User: The target is a DUF2845 domain-containing protein from Pseudomonadota.

Target sequence: MPILFCVAIVSVAHAQGRSLPAGALREGTLANEKLIRDAKIGVAAKVAVLGCSKPETLQPFVLAAPTGKIGSRHWKEQWVIGGCGKTYPITIDFMEDGQNAAIWTIRDR

Starting minibinder: QYGFKLSKRERKIYNRFMREAEKRGLLEKASLEEAAKLFLEVVEKEGFSEEEKFKIFFAILKAIEKRRKQ

Predicted starting complex, target first:
Amino acid sequence: MPILFCVAIVSVAHAQGRSLPAGALREGTLANEKLIRDAKIGVAAKVAVLGCSKPETLQPFVLAAPTGKIGSRHWKEQWVIGGCGKTYPITIDFMEDGQNAAIWTIRDR
Amino acid sequence: QYGFKLSKRERKIYNRFMREAEKRGLLEKASLEEAAKLFLEVVEKEGFSEEEKFKIFFAILKAIEKRRKQ
Repeated sequence: MPILFCVAIVSVAHAQGRSLPAGALREGTLANEKLIRDAKIGVAAKVAVLGCSKPETLQPFVLAAPTGKIGSRHWKEQWVIGGCGKTYPITIDFMEDGQNAAIWTIRDR
Repeated sequence: QYGFKLSKRERKIYNRFMREAEKRGLLEKASLEEAAKLFLEVVEKEGFSEEEKFKIFFAILKAIEKRRKQ
């Protein structure tokens, strides 16, 4: 049963062989599967507002490693969204909520 | 989530989207592409900022997700 509103963005794991964006520490995401699904909704909304209704690829990068105590750590990623002949770098702040989940916030930079 | 509090002007657009989406059958099985295309159509020439558009469309997507979980 699909839990998520059918997001067209393909699996995060399809990132391949690209150079790191400026400021990135490494390719990949520290978010778990549920957090990825939840944040994709916000990213889809952001990319649509920027003019692309058909995001097709997602490449995640870690910009800042987690800091803070376990259960309340926070970190920053950049999700590079490919679609509509362009790329859309979306910066996301993540913070653990103390309940084995996390809060995400899209930043303008 | 902060994106749920819409101004009166924003809520009118939200409601217009939801009415049109229901008419087209999009609330049950829409792809993101279909929902996004309709949203961009509905907000065209309305003069909202990027932040306002994001807030409205995020609220729309969350509402659709919630309906499908019921």

Model: All structures here, and all judgments of whether binding rises, falls or holds, are computed rather than measured.

User: The first trial is A36Q, in the binder's second helix. Is it a stronger or weaker binder than the start?

Model: A far weaker one, by prediction. Binder A36 rests against target S53, but with glutamine there, no reliable bound arrangement emerges. A polar amide may suit this spot poorly, though there are no trustworthy new contacts to check that against. The start remains the running best.

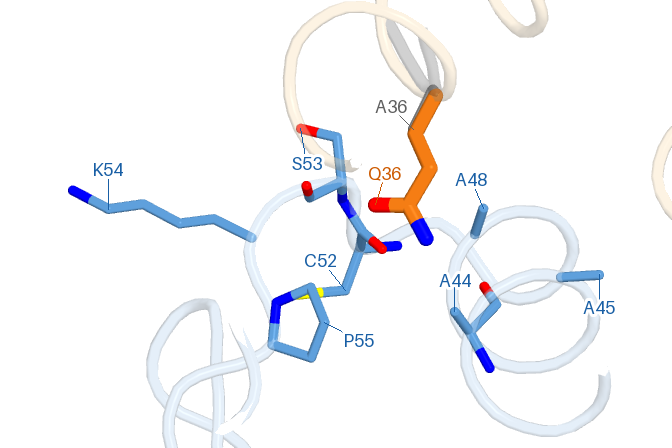
A36Q is laid onto the earlier design's pose near target A48, C52 and S53, with the old side chain gray, the new one orange and target residues blue. These views use one predicted model apiece and draw its polar contacts as dashes; the discussion ignores those that don't recur across predictions.

User: Summarise what L40R, in the same helix, does to binding.

Model: Predicted binding is enhanced. Leucine only grazes target A48, while arginine brushes both A48 and S53, and binder A36 stops packing against that serine. A long, polar-tipped side chain may suit the interface's edge, but such light contacts don't establish why. L40R is carried forward.

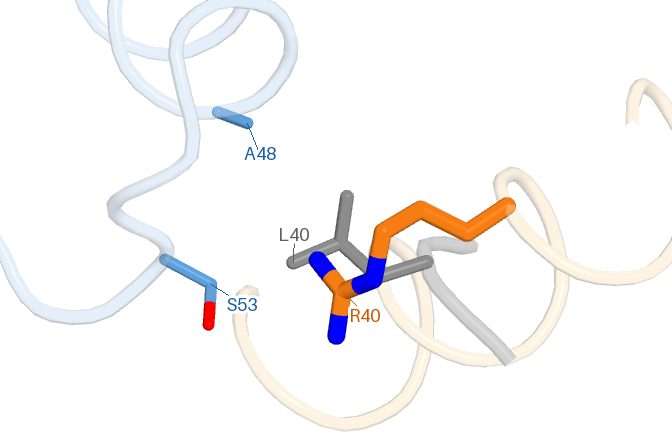
L40R is shown with target A48 and S53.

User: How does L32D, also in helix 2, compare with the running best in affinity?

Model: It is predicted to fall far short. Binder L32 nestles against target A44 and P55, whereas the aspartate variant has no dependable docked position. Placing a charge against these nonpolar side chains probably costs hydration and packing together. Leucine stays.

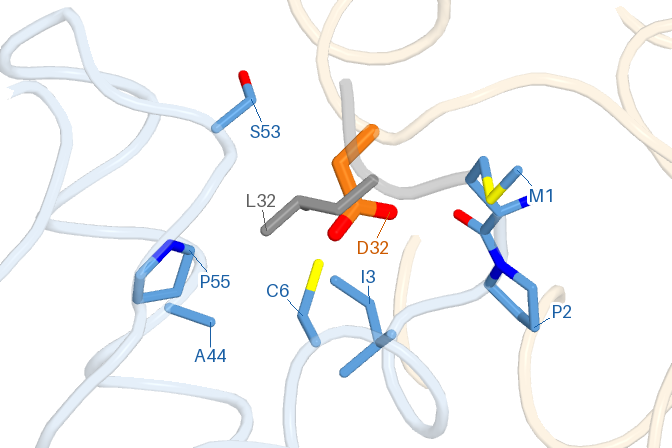
L32D is shown with target residues including A44, S53 and P55.

User: Does binding get worse or better with R40H?

Model: Most likely neither, the predictions say. Histidine trades arginine's glancing contacts for a hydrogen bond to the backbone of target A48, and binder Y2 gains one to the backbone of target W104. These may merely replace bonds to water, yielding no net gain. R40 is kept.

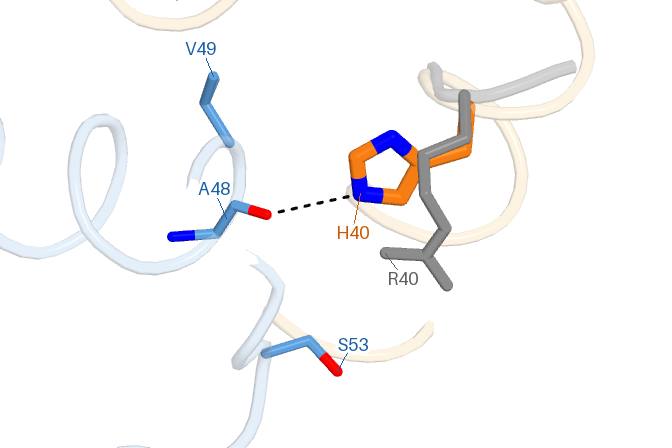
R40H is shown with target A48, V49 and S53.

User: Classify Q1N together with A36F: enhancing, neutral or detrimental?

Model: Enhancing, as modelled. In the binder's opening loop, N1 skims target I103, W104 and T105 just as Q1 does. In helix 2, A36 hardly reaches target A48 and S53, while F36 settles against both and V49. The ring's broader nonpolar contact is the likelier cause, but neither mutation is tested alone. Both join the running best.

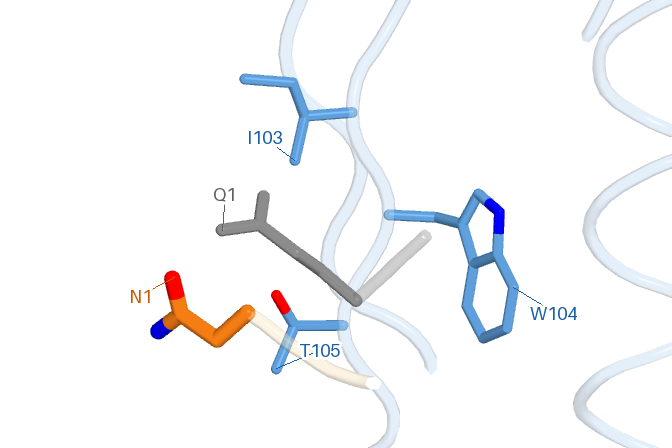
Q1N is shown with target I103, W104 and T105.

User: Does E50K with F57T, both in helix 3, improve on the running best?

Model: No, predicted binding declines sharply. Binder K50 still meets target V49 but loses glutamate's salt bridge to target K46. Binder F57 covers target A45 and A48, while the smaller threonine reaches only A45. The binder shifts, and its F36 and K53 come away from target V49. Charge reversal and lost nonpolar surface could each contribute, and neither mutation is kept.

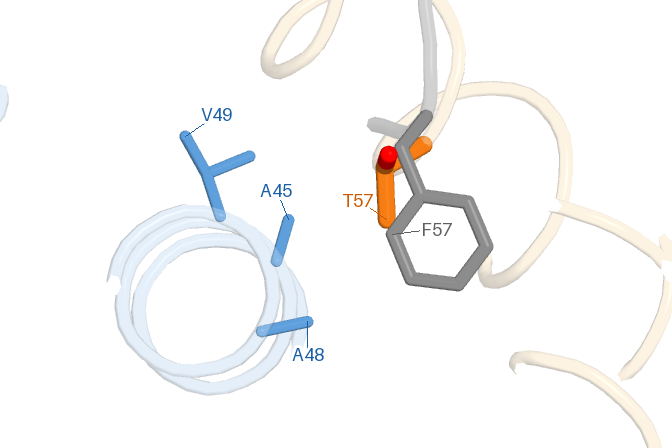
F57T is shown with target A45, A48 and V49.

User: Does E65D, late in helix 3, make a stronger binder or a weaker one?

Model: Neither; it is expected to bind equivalently. Binder E65 lies against target I41, near the like-charged D38. Aspartate keeps the I41 contact and forms a salt bridge with target R37. Binder I64 also meets target I3, and binder R68 hydrogen-bonds to the backbone of target M1. These additions bring no clear benefit, so E65 stays.

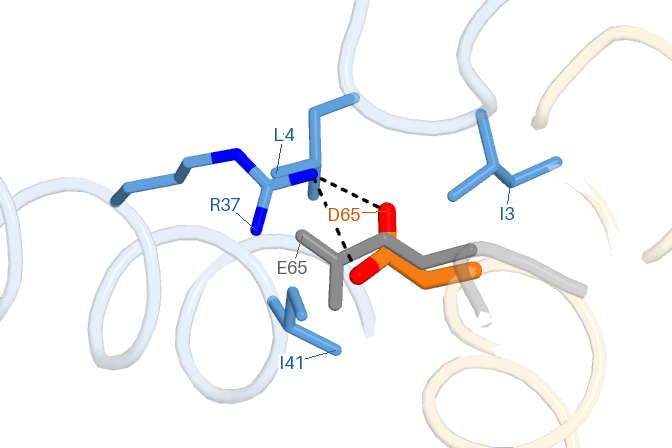
E65D is shown with target I3, L4, R37 and I41.

User: What is the binding consequence of F58L, in the middle of helix 3?

Model: Enhanced binding is predicted. Both side chains contact target I41 and W104, but leucine meets A45 in place of G42. Binder E65 picks up target P2, while binder K62 leaves target I41. A smaller, still hydrophobic side chain may fit better between the target's helix and strand. F58L is carried forward.

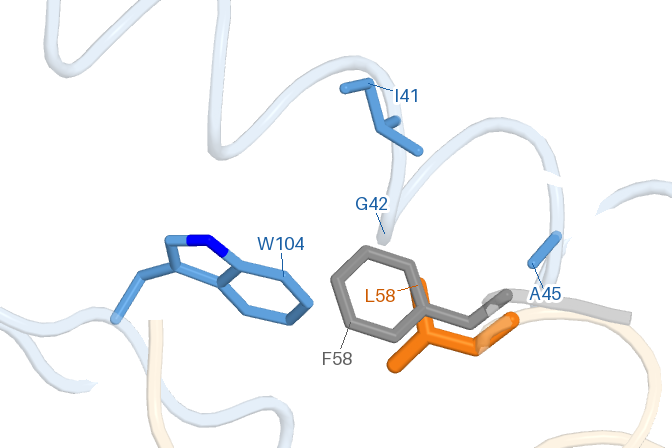
F58L is shown with target I41, G42, A45 and W104.

User: How does the affinity of L32I compare with the running best?

Model: It matches closely in the predictions. Binder L32 contacts target A44, S53 and P55, while isoleucine retains only S53, and binder E65 loses target P2. Keeping a hydrophobic side chain of the same size seems to be enough despite the reduced contact. L32 is retained.

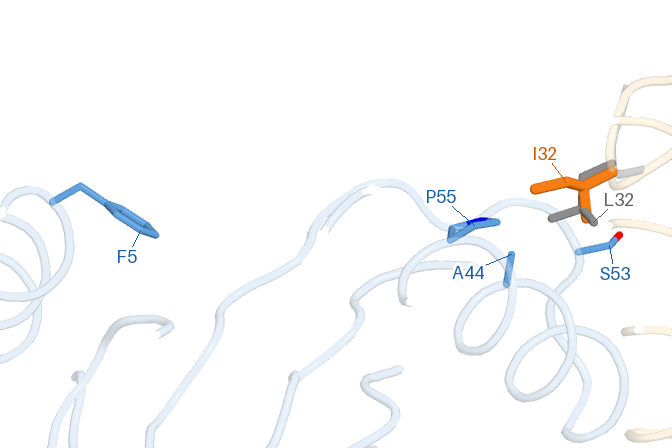
L32I is shown with target F5, A44, S53 and P55.

User: Is binding worse or better with Y2V and A30I, both in binder loops?

Model: Probably neither, as computed. Binder Y2 lies against target W104 and T105, and valine keeps only T105. Binder A30 grazes target L4, whereas isoleucine finds no lasting partner. Binder E65 also loses target P2. These loop contacts appear dispensable, and the pair is not adopted.

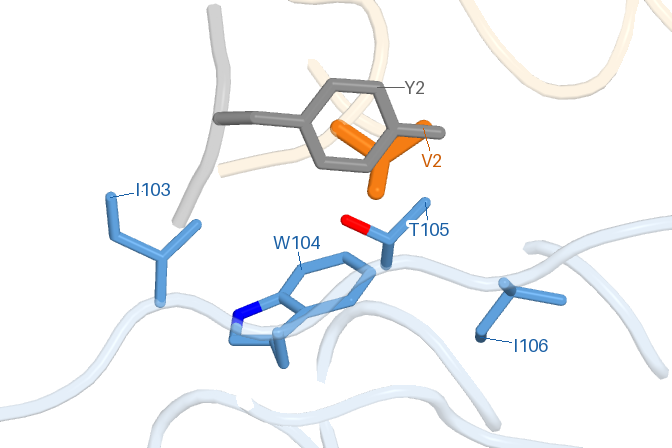
Y2V is shown with target I103, W104, T105 and I106.

User: Is L32A enhancing, neutral or detrimental?

Model: Detrimental to predicted affinity. Alanine gives up leucine's hold on target A44, S53 and P55, and binder E65 parts from target P2 and I41. Taken with the aspartate and isoleucine results, this suggests position 32 needs nonpolar bulk, with a charge more harmful than a short side chain. The running best stands.

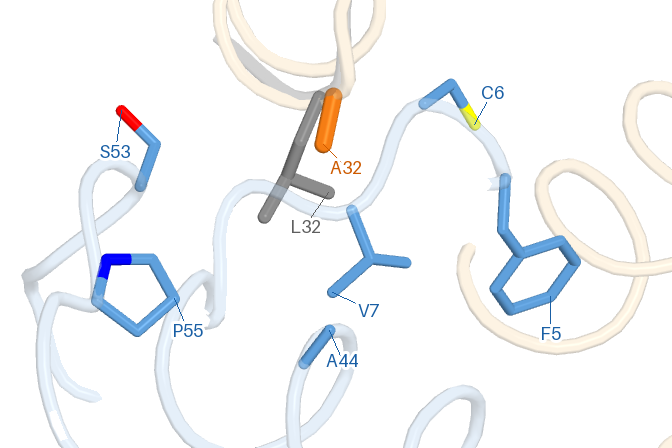
L32A is shown with target residues including A44, S53 and P55.

User: Does the E65L version improve binding?

Model: No, modelled binding is on a par. Leucine keeps the contact with target I41, loses P2 and removes the negative charge near D38, while binder L32 gains target L4. Since neither aspartate nor leucine helps, the apparent repulsion probably costs little. E65 remains.

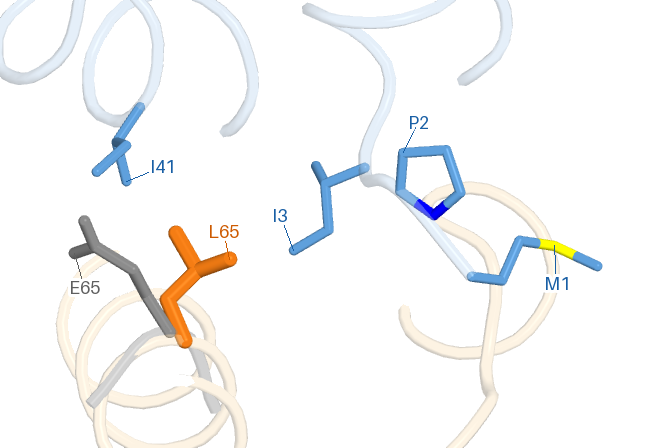
E65L is shown with target M1, P2, I3 and I41.

User: Is I64M, next door in helix 3, stronger or weaker than the running best?

Model: Neither; predicted binding is equivalent. Neither isoleucine nor methionine touches the target consistently here, which may be why the swap matters so little. Binder E65 loses target P2 without evident cost. I64 is kept.

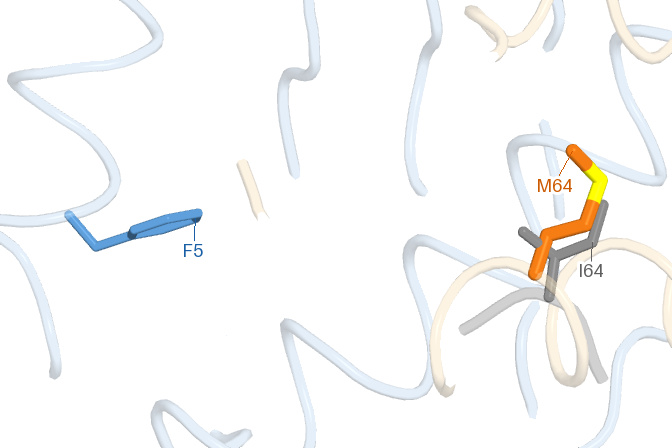
I64M is shown with target F5.

User: Summarise the effect of E50V on binding.

Model: It is computed to be essentially unaltered. In the running best, binder E50 leans on target V49, while valine only brushes K46, V49 and L50. Binder E65 again loses target P2. Position 50 apparently does not require a negative charge, but valine offers no advantage and is left out.

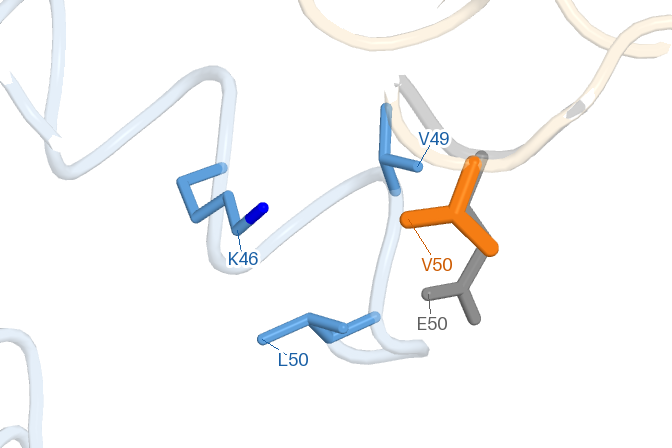
E50V is shown with target K46, V49 and L50.

User: How does F36L with E50N compare with the running best?

Model: Its predicted affinity falls short. Binder L36 keeps target A48 and S53 but misses V49, which binder N50 still contacts as glutamate does. Binder L32 and L61 both lose target A44, and binder E33 loses target K54. The tolerance for E50V points toward the missing ring, though asparagine could also contribute. Both mutations are dropped.

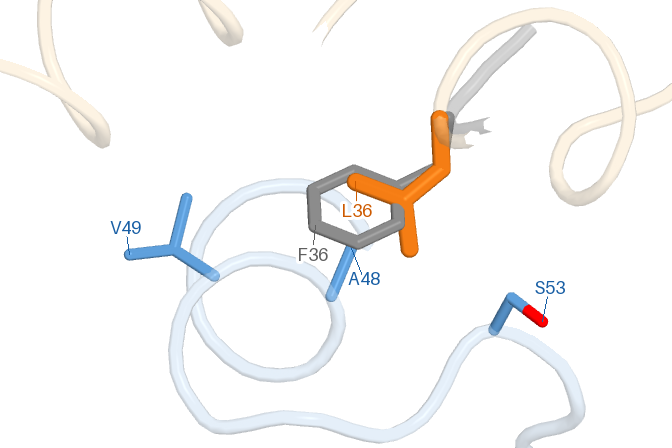
F36L is shown with target A48, V49 and S53.

User: Does binding get worse or better with L61F, in helix 3?

Model: Much worse, according to the prediction. Binder L61 fits against target F5, A44 and A45, while phenylalanine lies on I41 instead. Target S53 gains binder E33 but loses binder F36, and binder K53 and E65 lose target V49 and P2, respectively. The rigid ring may be too large for this site, unsettling the surrounding interface. L61 stays.

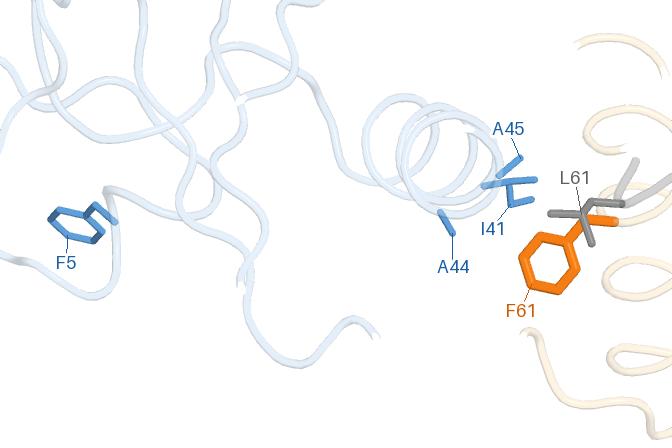
L61F is shown with target F5, I41, A44 and A45.

User: Classify the effect of E33K, in helix 2, combined with L61F.

Model: Strongly detrimental, as modelled. Binder E33 forms a salt bridge with target K54, whereas lysine merely skims S53. Binder F61 only grazes target I41 and A44. Binder F57 gains target V49, but binder L32, F36 and K53 lose target A44, S53 and V49, respectively. L61F alone gives a large predicted loss, so the cost of reversing the charge is unclear. Neither mutation is kept.

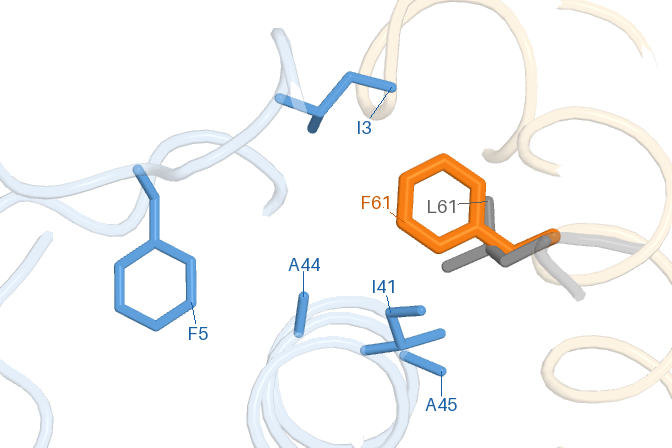
L61F is shown with target I3, F5, I41, A44 and A45.

User: Which design is best overall?

Model: The one carrying Q1N, A36F, L40R and F58L. It is predicted to bind far better than the start, with a confidently modelled interface.

Final sequence: NYGFKLSKRERKIYNRFMREAEKRGLLEKASLEEAFKLFREVVEKEGFSEEEKFKIFLAILKAIEKRRKQ

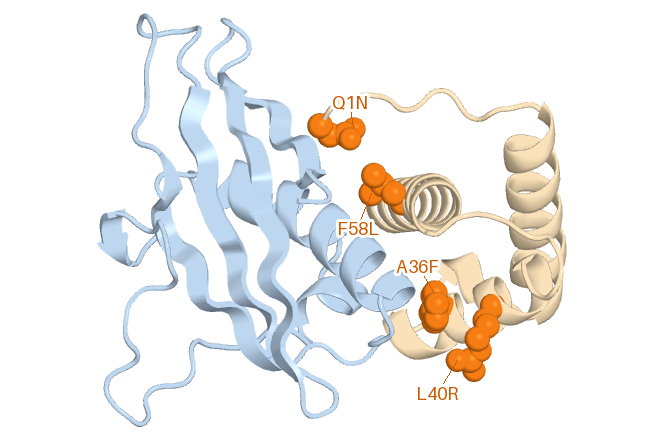
The final complex is shown with the target pale blue, the binder pale orange and side chains that differ from the start as orange spheres.

User: What does this target want from a binder?

Model: The predictions favor well-sized hydrophobic side chains along the target helix bearing I41, A44, A45, A48 and V49. On binder helix 2, that means leucine or isoleucine at 32 and probably phenylalanine at 36, with arginine or histidine at the peripheral position 40.

On helix 3, they favor leucine over phenylalanine at both 58 and 61. Binder F54 covers target A45, K46 and I106, binder F57 covers target A45 and A48, and binder E33 on helix 2 pairs with target K54, though no trial isolates their contributions.

Binder positions 2, 30, 50, 64 and 65 tolerate some change, and extra polar contacts do not reliably help. The predictions argue against aspartate or alanine at 32, glutamine at 36 and phenylalanine at 61, and against pairing E50K with F57T or F36L with E50N.